Minibinder design against a Saccharopolyspora ABC-type multidrug transport system ATPase subunit

Target (the ATPase subunit, or possibly one domain of it): MSGTDVVAEGVSVRGNRGPVFENVSTAVEAGGVLLVRGPSGSGRTSLLLALSGRMRFVSGAVRVGEHFLPGDAAAVRETVALARAPVCELEERLRVDDLIAERRWIDRVDSSAICAAFELVGVDVPGRAVVEDLDPATNVLVAVALAVAREPGAVVVDEPDTGCGPDGRAQVWGGLGRVRESGTTLLLSTTDFPPCFPDAVPVVLPQRSADRLASAERPN

Starting minibinder: MTEEEFLKEIEKDERKAKEIVDNGGSDEEFKKLMDDFVEKMKNAVTPEMLYDARKALFRFYMLWKDNQ

Folding the sequences together gives this model.
Amino acid sequence: MSGTDVVAEGVSVRGNRGPVFENVSTAVEAGGVLLVRGPSGSGRTSLLLALSGRMRFVSGAVRVGEHFLPGDAAAVRETVALARAPVCELEERLRVDDLIAERRWIDRVDSSAICAAFELVGVDVPGRAVVEDLDPATNVLVAVALAVAREPGAVVVDEPDTGCGPDGRAQVWGGLGRVRESGTTLLLSTTDFPPCFPDAVPVVLPQRSADRLASAERPN
Amino acid sequence: MTEEEFLKEIEKDERKAKEIVDNGGSDEEFKKLMDDFVEKMKNAVTPEMLYDARKALFRFYMLWKDNQ
Repeated sequence: MSGTDVVAEGVSVRGNRGPVFENVSTAVEAGGVLLVRGPSGSGRTSLLLALSGRMRFVSGAVRVGEHFLPGDAAAVRETVALARAPVCELEERLRVDDLIAERRWIDRVDSSAICAAFELVGVDVPGRAVVEDLDPATNVLVAVALAVAREPGAVVVDEPDTGCGPDGRAQVWGGLGRVRESGTTLLLSTTDFPPCFPDAVPVVLPQRSADRLASAERPN
Repeated sequence: MTEEEFLKEIEKDERKAKEIVDNGGSDEEFKKLMDDFVEKMKNAVTPEMLYDARKALFRFYMLWKDNQ
């Protein structure tokens, strides 16, 4: 069993401008899908980073498998991979071969594991392809493949179908479906409410208080 | 470890990476530096530290690639 469960109880995160979100509770079973929804700036990425041991929270508790945050953060980071978030985008000037070489160093995975991950997500892209030339669906699925090559318990994918047309969207969600079917837990975010995984566990984040006050001060 | 302390660790490793390349160092020396840096990335416990670590990794890789 490669998947991990994730449980959050009363988790609050603060940024430099006050609360990002407060008192968020959720749980997803191993091999399940957690879907964080909300408008831009609502803290979706912050919640995913907190659940993965990559952002401090000011109150609450998080458990990932047998590990507890904040004390076991290193073990949680090993268990939960980041495929895509604003802090870990694929570098646009690199070729796919460069990304593979880098991943072999970071995660100590061999070429066969990476090849299997590319096949799993359904991406057939030349090693010479430059990241900035990839269409959005291929871009995110390459990121997912590289992240899941080490067989993590869970993978974080922020806004997986952003920029995709209908065919690209189908490709992305199909690839993510195959990752889930392999046992990996999906931790996803979106601004929309697509019915991509009918059994996904939703977490809805409201517009942040600071953003609401700024909007209220603009009468239009 | 503070974000300032983490940045200083990144700067030390960048200096080592430049020394390895400038002295004609082997792939094995560079790989060891990268392995050590990957272990340090475990200390990236904030989004800003994670961003800094990933951008440094990109700079290390480009430094080595451009000098092959």

All structures and outcomes here are computed predictions, with no experimental measurements behind them.

1. Y61R in the binder worsened predicted binding. In the starting design, Y61 on helix 3 lay against target L94, D98 and A101 and made a hydrogen bond to D98. With arginine there, the binder could no longer be placed reliably on the target. Arginine might seem a natural partner for an aspartate, but the site is partly nonpolar, and a flexible, charged side chain was probably a poor substitute for a flat ring. The starting sequence remained the working design.

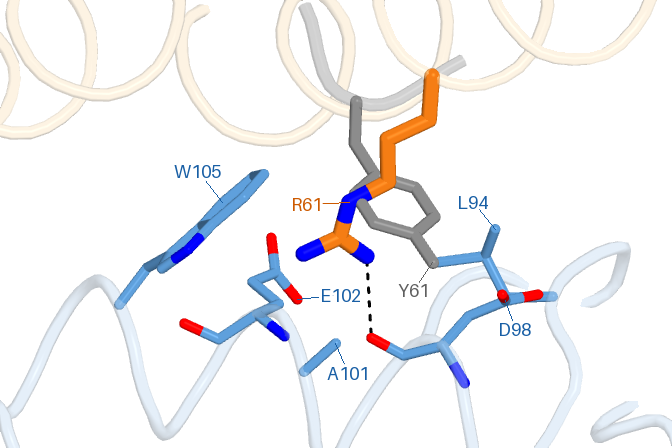
Binder substitution Y61R beside target L94, D98, A101, E102 and W105, with the old side chain in gray, the new one in orange and target residues in blue. Each close-up shows one of several predicted models, with close polar atoms joined by dashes; the description keeps to bonds found in a majority of the models.

2. With E39L, the binder was predicted to perform like the working design. E39, on helix 2, only grazed target R108, and leucine made no lasting contact with the target. Glutamate and arginine carry opposite charges, but this marginal pairing apparently contributed little. The substitution was not kept.

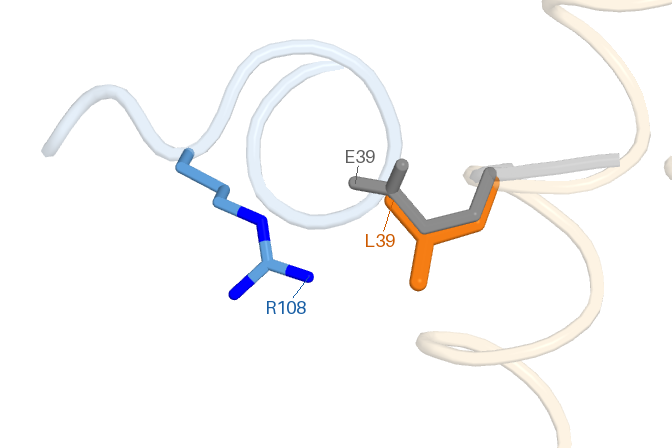
Binder substitution E39L with target R108.

3. Y51W reduced predicted target engagement relative to the working design. Y51, on helix 3, rested against V87 in a target loop, whereas the tryptophan variant had no dependable binding arrangement. Both residues are aromatic, so having a ring was not enough. The larger indole may have fitted poorly against this loop, although no particular clash could be identified. Y51 stayed.

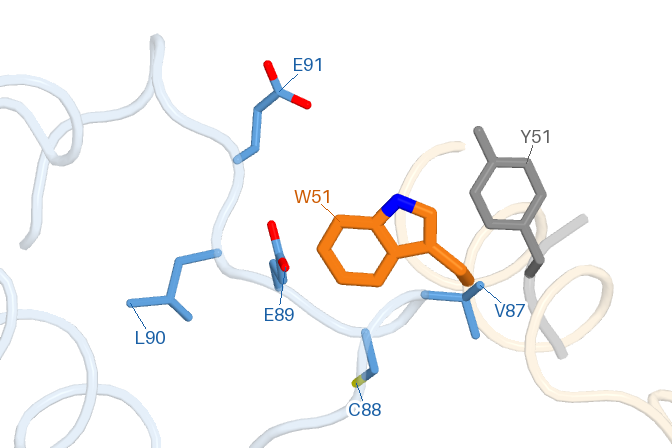
Binder substitution Y51W with target V87, C88, E89, L90 and E91.

4. Predicted binding worsened with T46Y. T46 sat in the binder loop leading into helix 3, in light contact with target R54 and R56. Tyrosine can stack against arginine, but this variant's position on the target was too uncertain to show any such interaction. A small residue like threonine often helps start a helix, so a bulky ring may have disturbed the turn or crowded the target. The working design was unchanged.

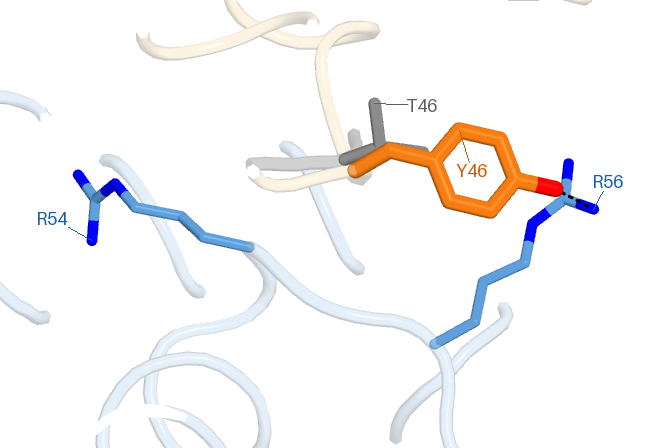
Binder substitution T46Y with target R54 and R56.

5. The A44G variant was predicted to underperform the working design. A44, in the same binder loop, made only a glancing contact with target R77, yet removing its methyl group left the complex poorly defined. So slight a contact does not explain the result. Glycine gives the backbone more freedom and may have loosened the connection between helices 2 and 3. Alanine was retained.

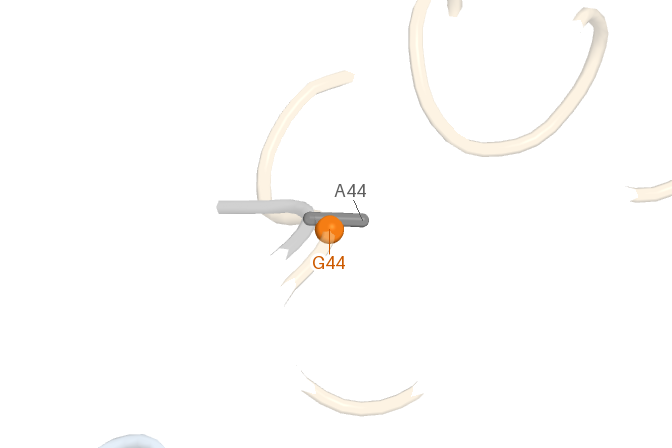
Binder substitution A44G, with no target residue near enough to be drawn.

6. Y61H left predicted target engagement comparable to that of the working design. Histidine gave up the tyrosine's hydrogen bond to target D98 and its contacts with L94 and A101, but it still lay against D98 and also reached target E102. This suggested that the hydrogen bond was dispensable and that a smaller ring could cover the site where arginine had not. With no gain, the substitution was not carried forward.

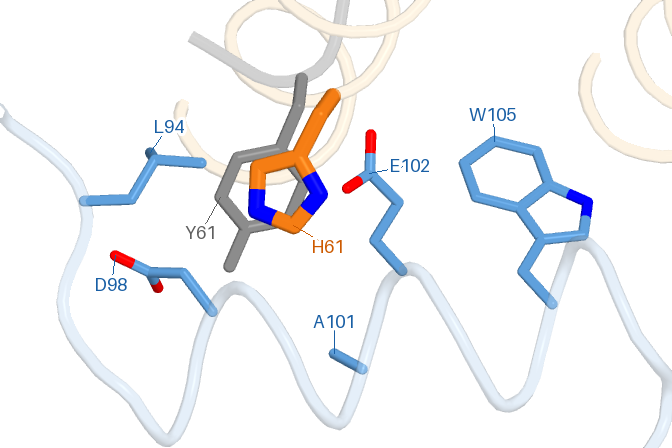
Binder substitution Y61H with target L94, D98, A101, E102 and W105.

7. Predicted binding held steady with Y61F. Phenylalanine lacks the tyrosine hydroxyl, and both the hydrogen bond to target D98 and the contact with target L94 disappeared. The ring settled against target D98, A101, E102 and W105. Taken together, the variants at binder position 61 pointed to a preference for a flat aromatic side chain, with some latitude in its polarity and exact partners. The working design kept tyrosine.

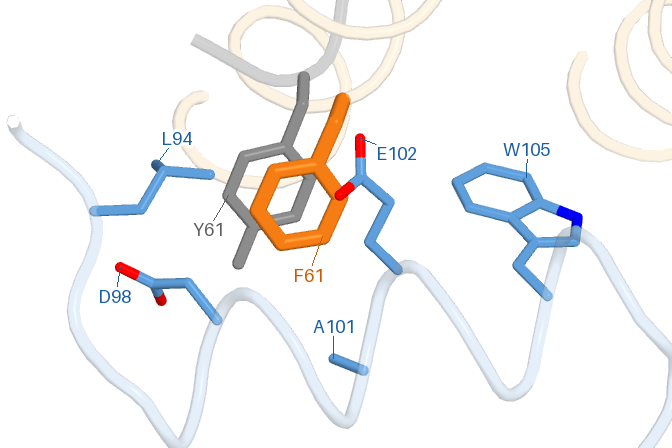
Binder substitution Y61F with target L94, D98, A101, E102 and W105.

8. With R54L, the binder was predicted to fall short of the working design. The binder's R54, on helix 3, touched target C88 and lay close to the like charge of target R103. Leucine would have removed that possible repulsion, but the variant did not dock convincingly. The arginine's reach or its hydrogen-bonding ability beside the target loop may have been worth more than the repulsion cost. The substitution was dropped.

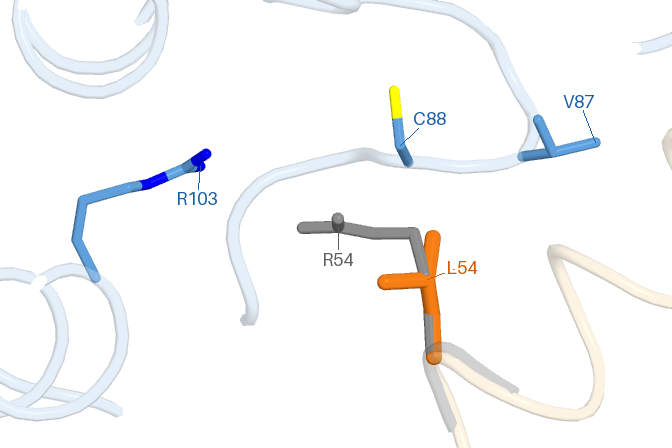
Binder substitution R54L, with the variant overlaid on the earlier design's pose, beside target V87, C88 and R103.

9. L57R lowered predicted target engagement relative to the working design. L57, on helix 3, sat against E102 and I106 on a target helix. Arginine could in principle have paired with E102, but no trustworthy placement of the variant emerged. A likely reason is the cost of burying a charged group beside the nonpolar I106, which a nearby acid need not repay. Leucine stayed in the working design.

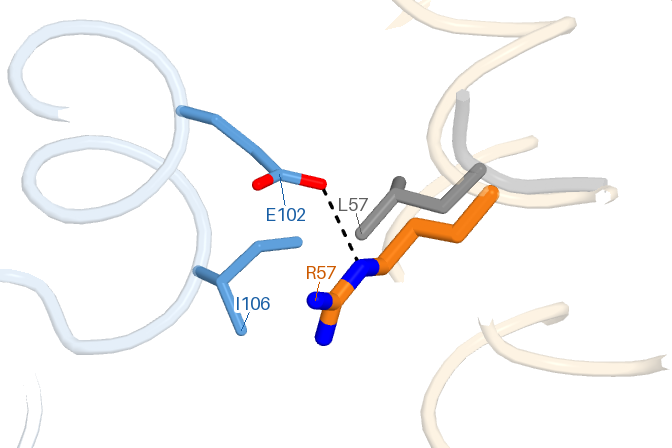
Binder substitution L57R with target E102 and I106.

10. Predicted binding was about the same with L57V. The shorter valine did not maintain the leucine's contacts with target E102 and I106, and binder K65 also stopped packing against target D98. The lost contacts did not show in the outcome. This suggested that L57R had suffered more from what arginine introduced than from the absence of leucine. Valine was not adopted.

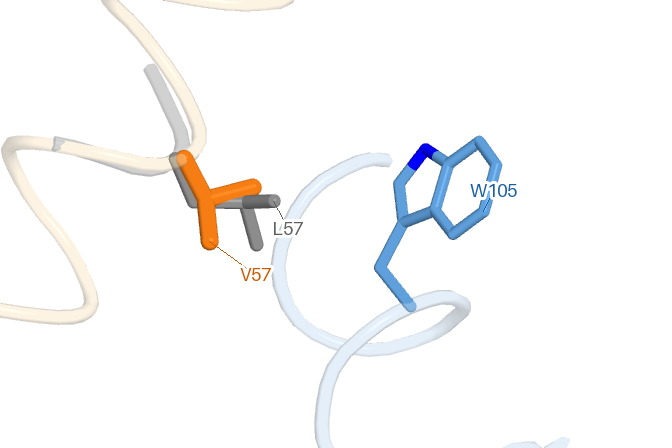
Binder substitution L57V, with the old binder overlaid on the new pose, beside target W105.

11. The V45E variant was predicted to outperform the working design by a large margin. V45, in the loop between helices 2 and 3, had only brushed target R54, M55, R56 and R77. Glutamate formed a salt bridge with target R56. This arginine-rich patch offered little to a short nonpolar side chain, and supplying a complementary charge with more reach probably accounted for the gain. V45E became part of the working design.

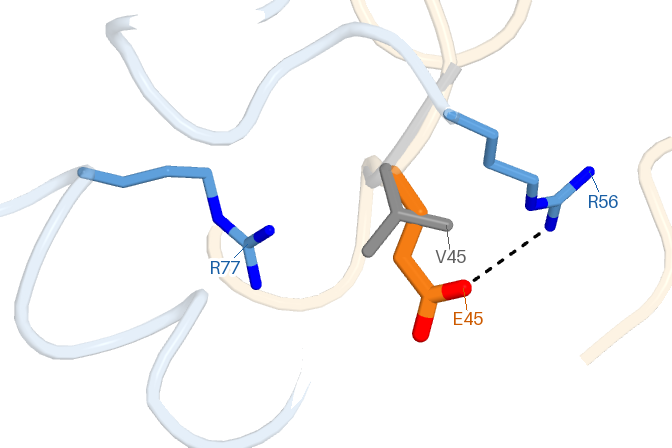
Binder substitution V45E with target R56 and R77.

12. P47A reduced predicted target engagement relative to the new working design. P47, at the start of helix 3, nestled against target L49 and M55. Alanine kept the L49 contact, lost M55 and made a backbone-to-backbone hydrogen bond with target R54. Other contacts shifted too: the backbone of binder A44 formed a hydrogen bond to target R54, binder L50 moved from target V87 to target R54, and binder V38 reached target W105. The salt bridge from binder E45 to target R56 was lost. The rigid proline may have held the loop in position for that bridge, and the new contacts evidently did not compensate. P47 was retained.

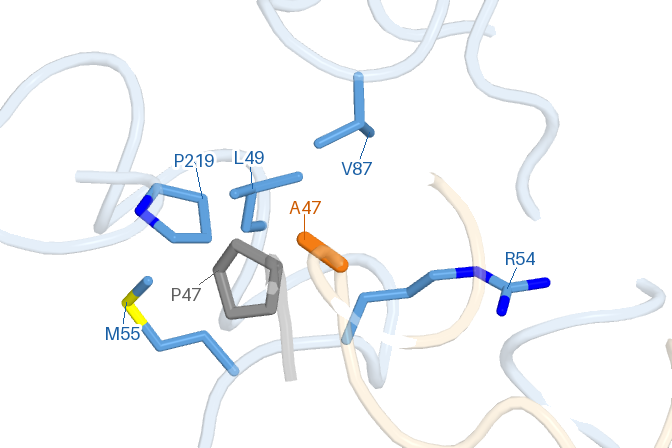
Binder substitution P47A with target L49, R54, M55, V87 and P219.

13. E48S in the binder improved predicted binding. Neither glutamate nor serine at this position, early in helix 3, made a persistent contact with the target, so the contacts do not explain the gain. Removing a negative charge near the binder's E45 may have eased local repulsion, but that is conjecture. The working design now carried V45E/E48S.

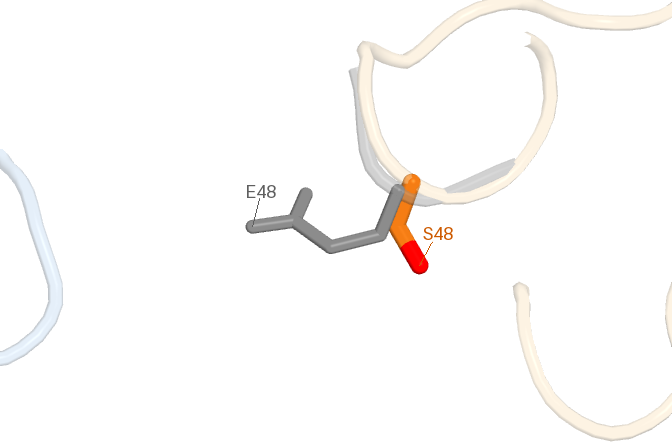
Binder substitution E48S, with no target residue near enough to be drawn.

14. With K31Q, the binder was predicted to underperform the working design. K31, on helix 2, was only lightly in touch with target W105 at this stage. Glutamine made a hydrogen bond to W105, and binder K42 gained a salt bridge with target E78, but the salt bridge between binder D35 and target R108 disappeared. Helix 2 may have settled less favorably overall. As with P47A, a new hydrogen bond at the substituted position came with a loss elsewhere. Lysine was kept.

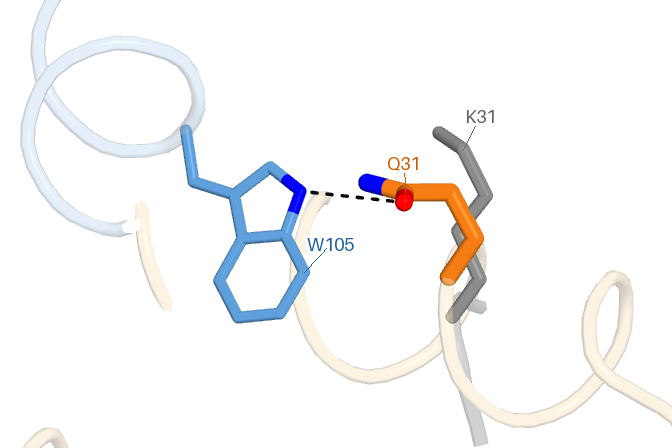
Binder substitution K31Q with target W105.

15. L57F improved predicted target engagement relative to the working design. In that design, L57 lay against target I106, whereas phenylalanine spanned target E102, W105 and I106. Binder R54 also gained a hydrogen bond to the backbone of target C88, and binder Y61 came to rest against target E102. A broad, uncharged ring probably covered this face of the target helix more fully than leucine or valine could, without the cost of burying arginine's charge. L57F was carried forward.

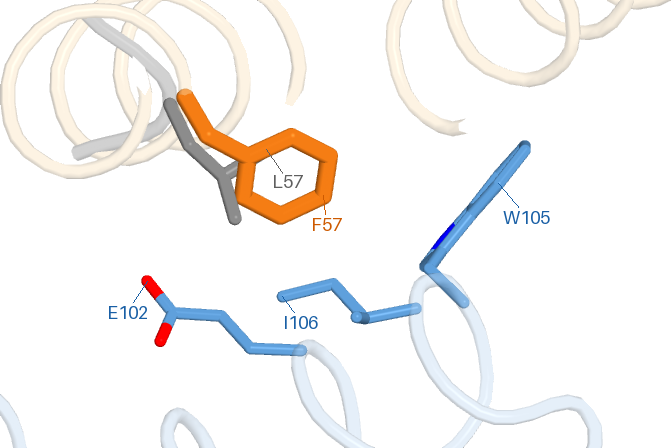
Binder substitution L57F with target E102, W105 and I106.

The best design overall carried V45E/E48S/L57F. Its predicted binding was far better than that of the starting design, and its interface was modelled with confidence.

Final minibinder: MTEEEFLKEIEKDERKAKEIVDNGGSDEEFKKLMDDFVEKMKNAETPSMLYDARKAFFRFYMLWKDNQ

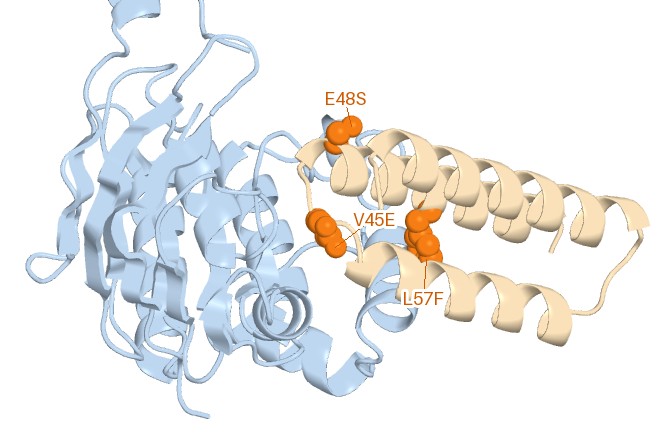
The whole final complex, with the target in pale blue, the binder in pale orange and the side chains of V45E/E48S/L57F as orange spheres.

The predictions favored a binder that covered the target helix around D98 to I106 with aromatic and nonpolar side chains. Phenylalanine did best of the residues tried at binder position 57, while tyrosine, phenylalanine and histidine served about equally at position 61. Binder K31, M34 and V38 added packing against target W105 or I106. Along the target loop from V87 to L94, the interface ran through binder L50, Y51, R54 and F58. Tyrosine was preferred to tryptophan at 51 and arginine to leucine at 54, where the final model showed hydrogen bonds to the backbone of target C88 and E89.

Around this packing, the predictions favored complementary charges, above all a glutamate at binder position 45 facing target R56. Binder D35, K55 and K65 formed salt bridges with target R108, E91 and D98, respectively, although those positions were not varied. Near the start of helix 3, the preferred binder residues were A44, T46, P47 and S48. The changes to avoid, on these predictions, were arginine at 57 or 61, extra bulk at 46 or 51, leucine at 54, glutamine at 31, and substitutions likely to loosen the backbone at 44 or 47.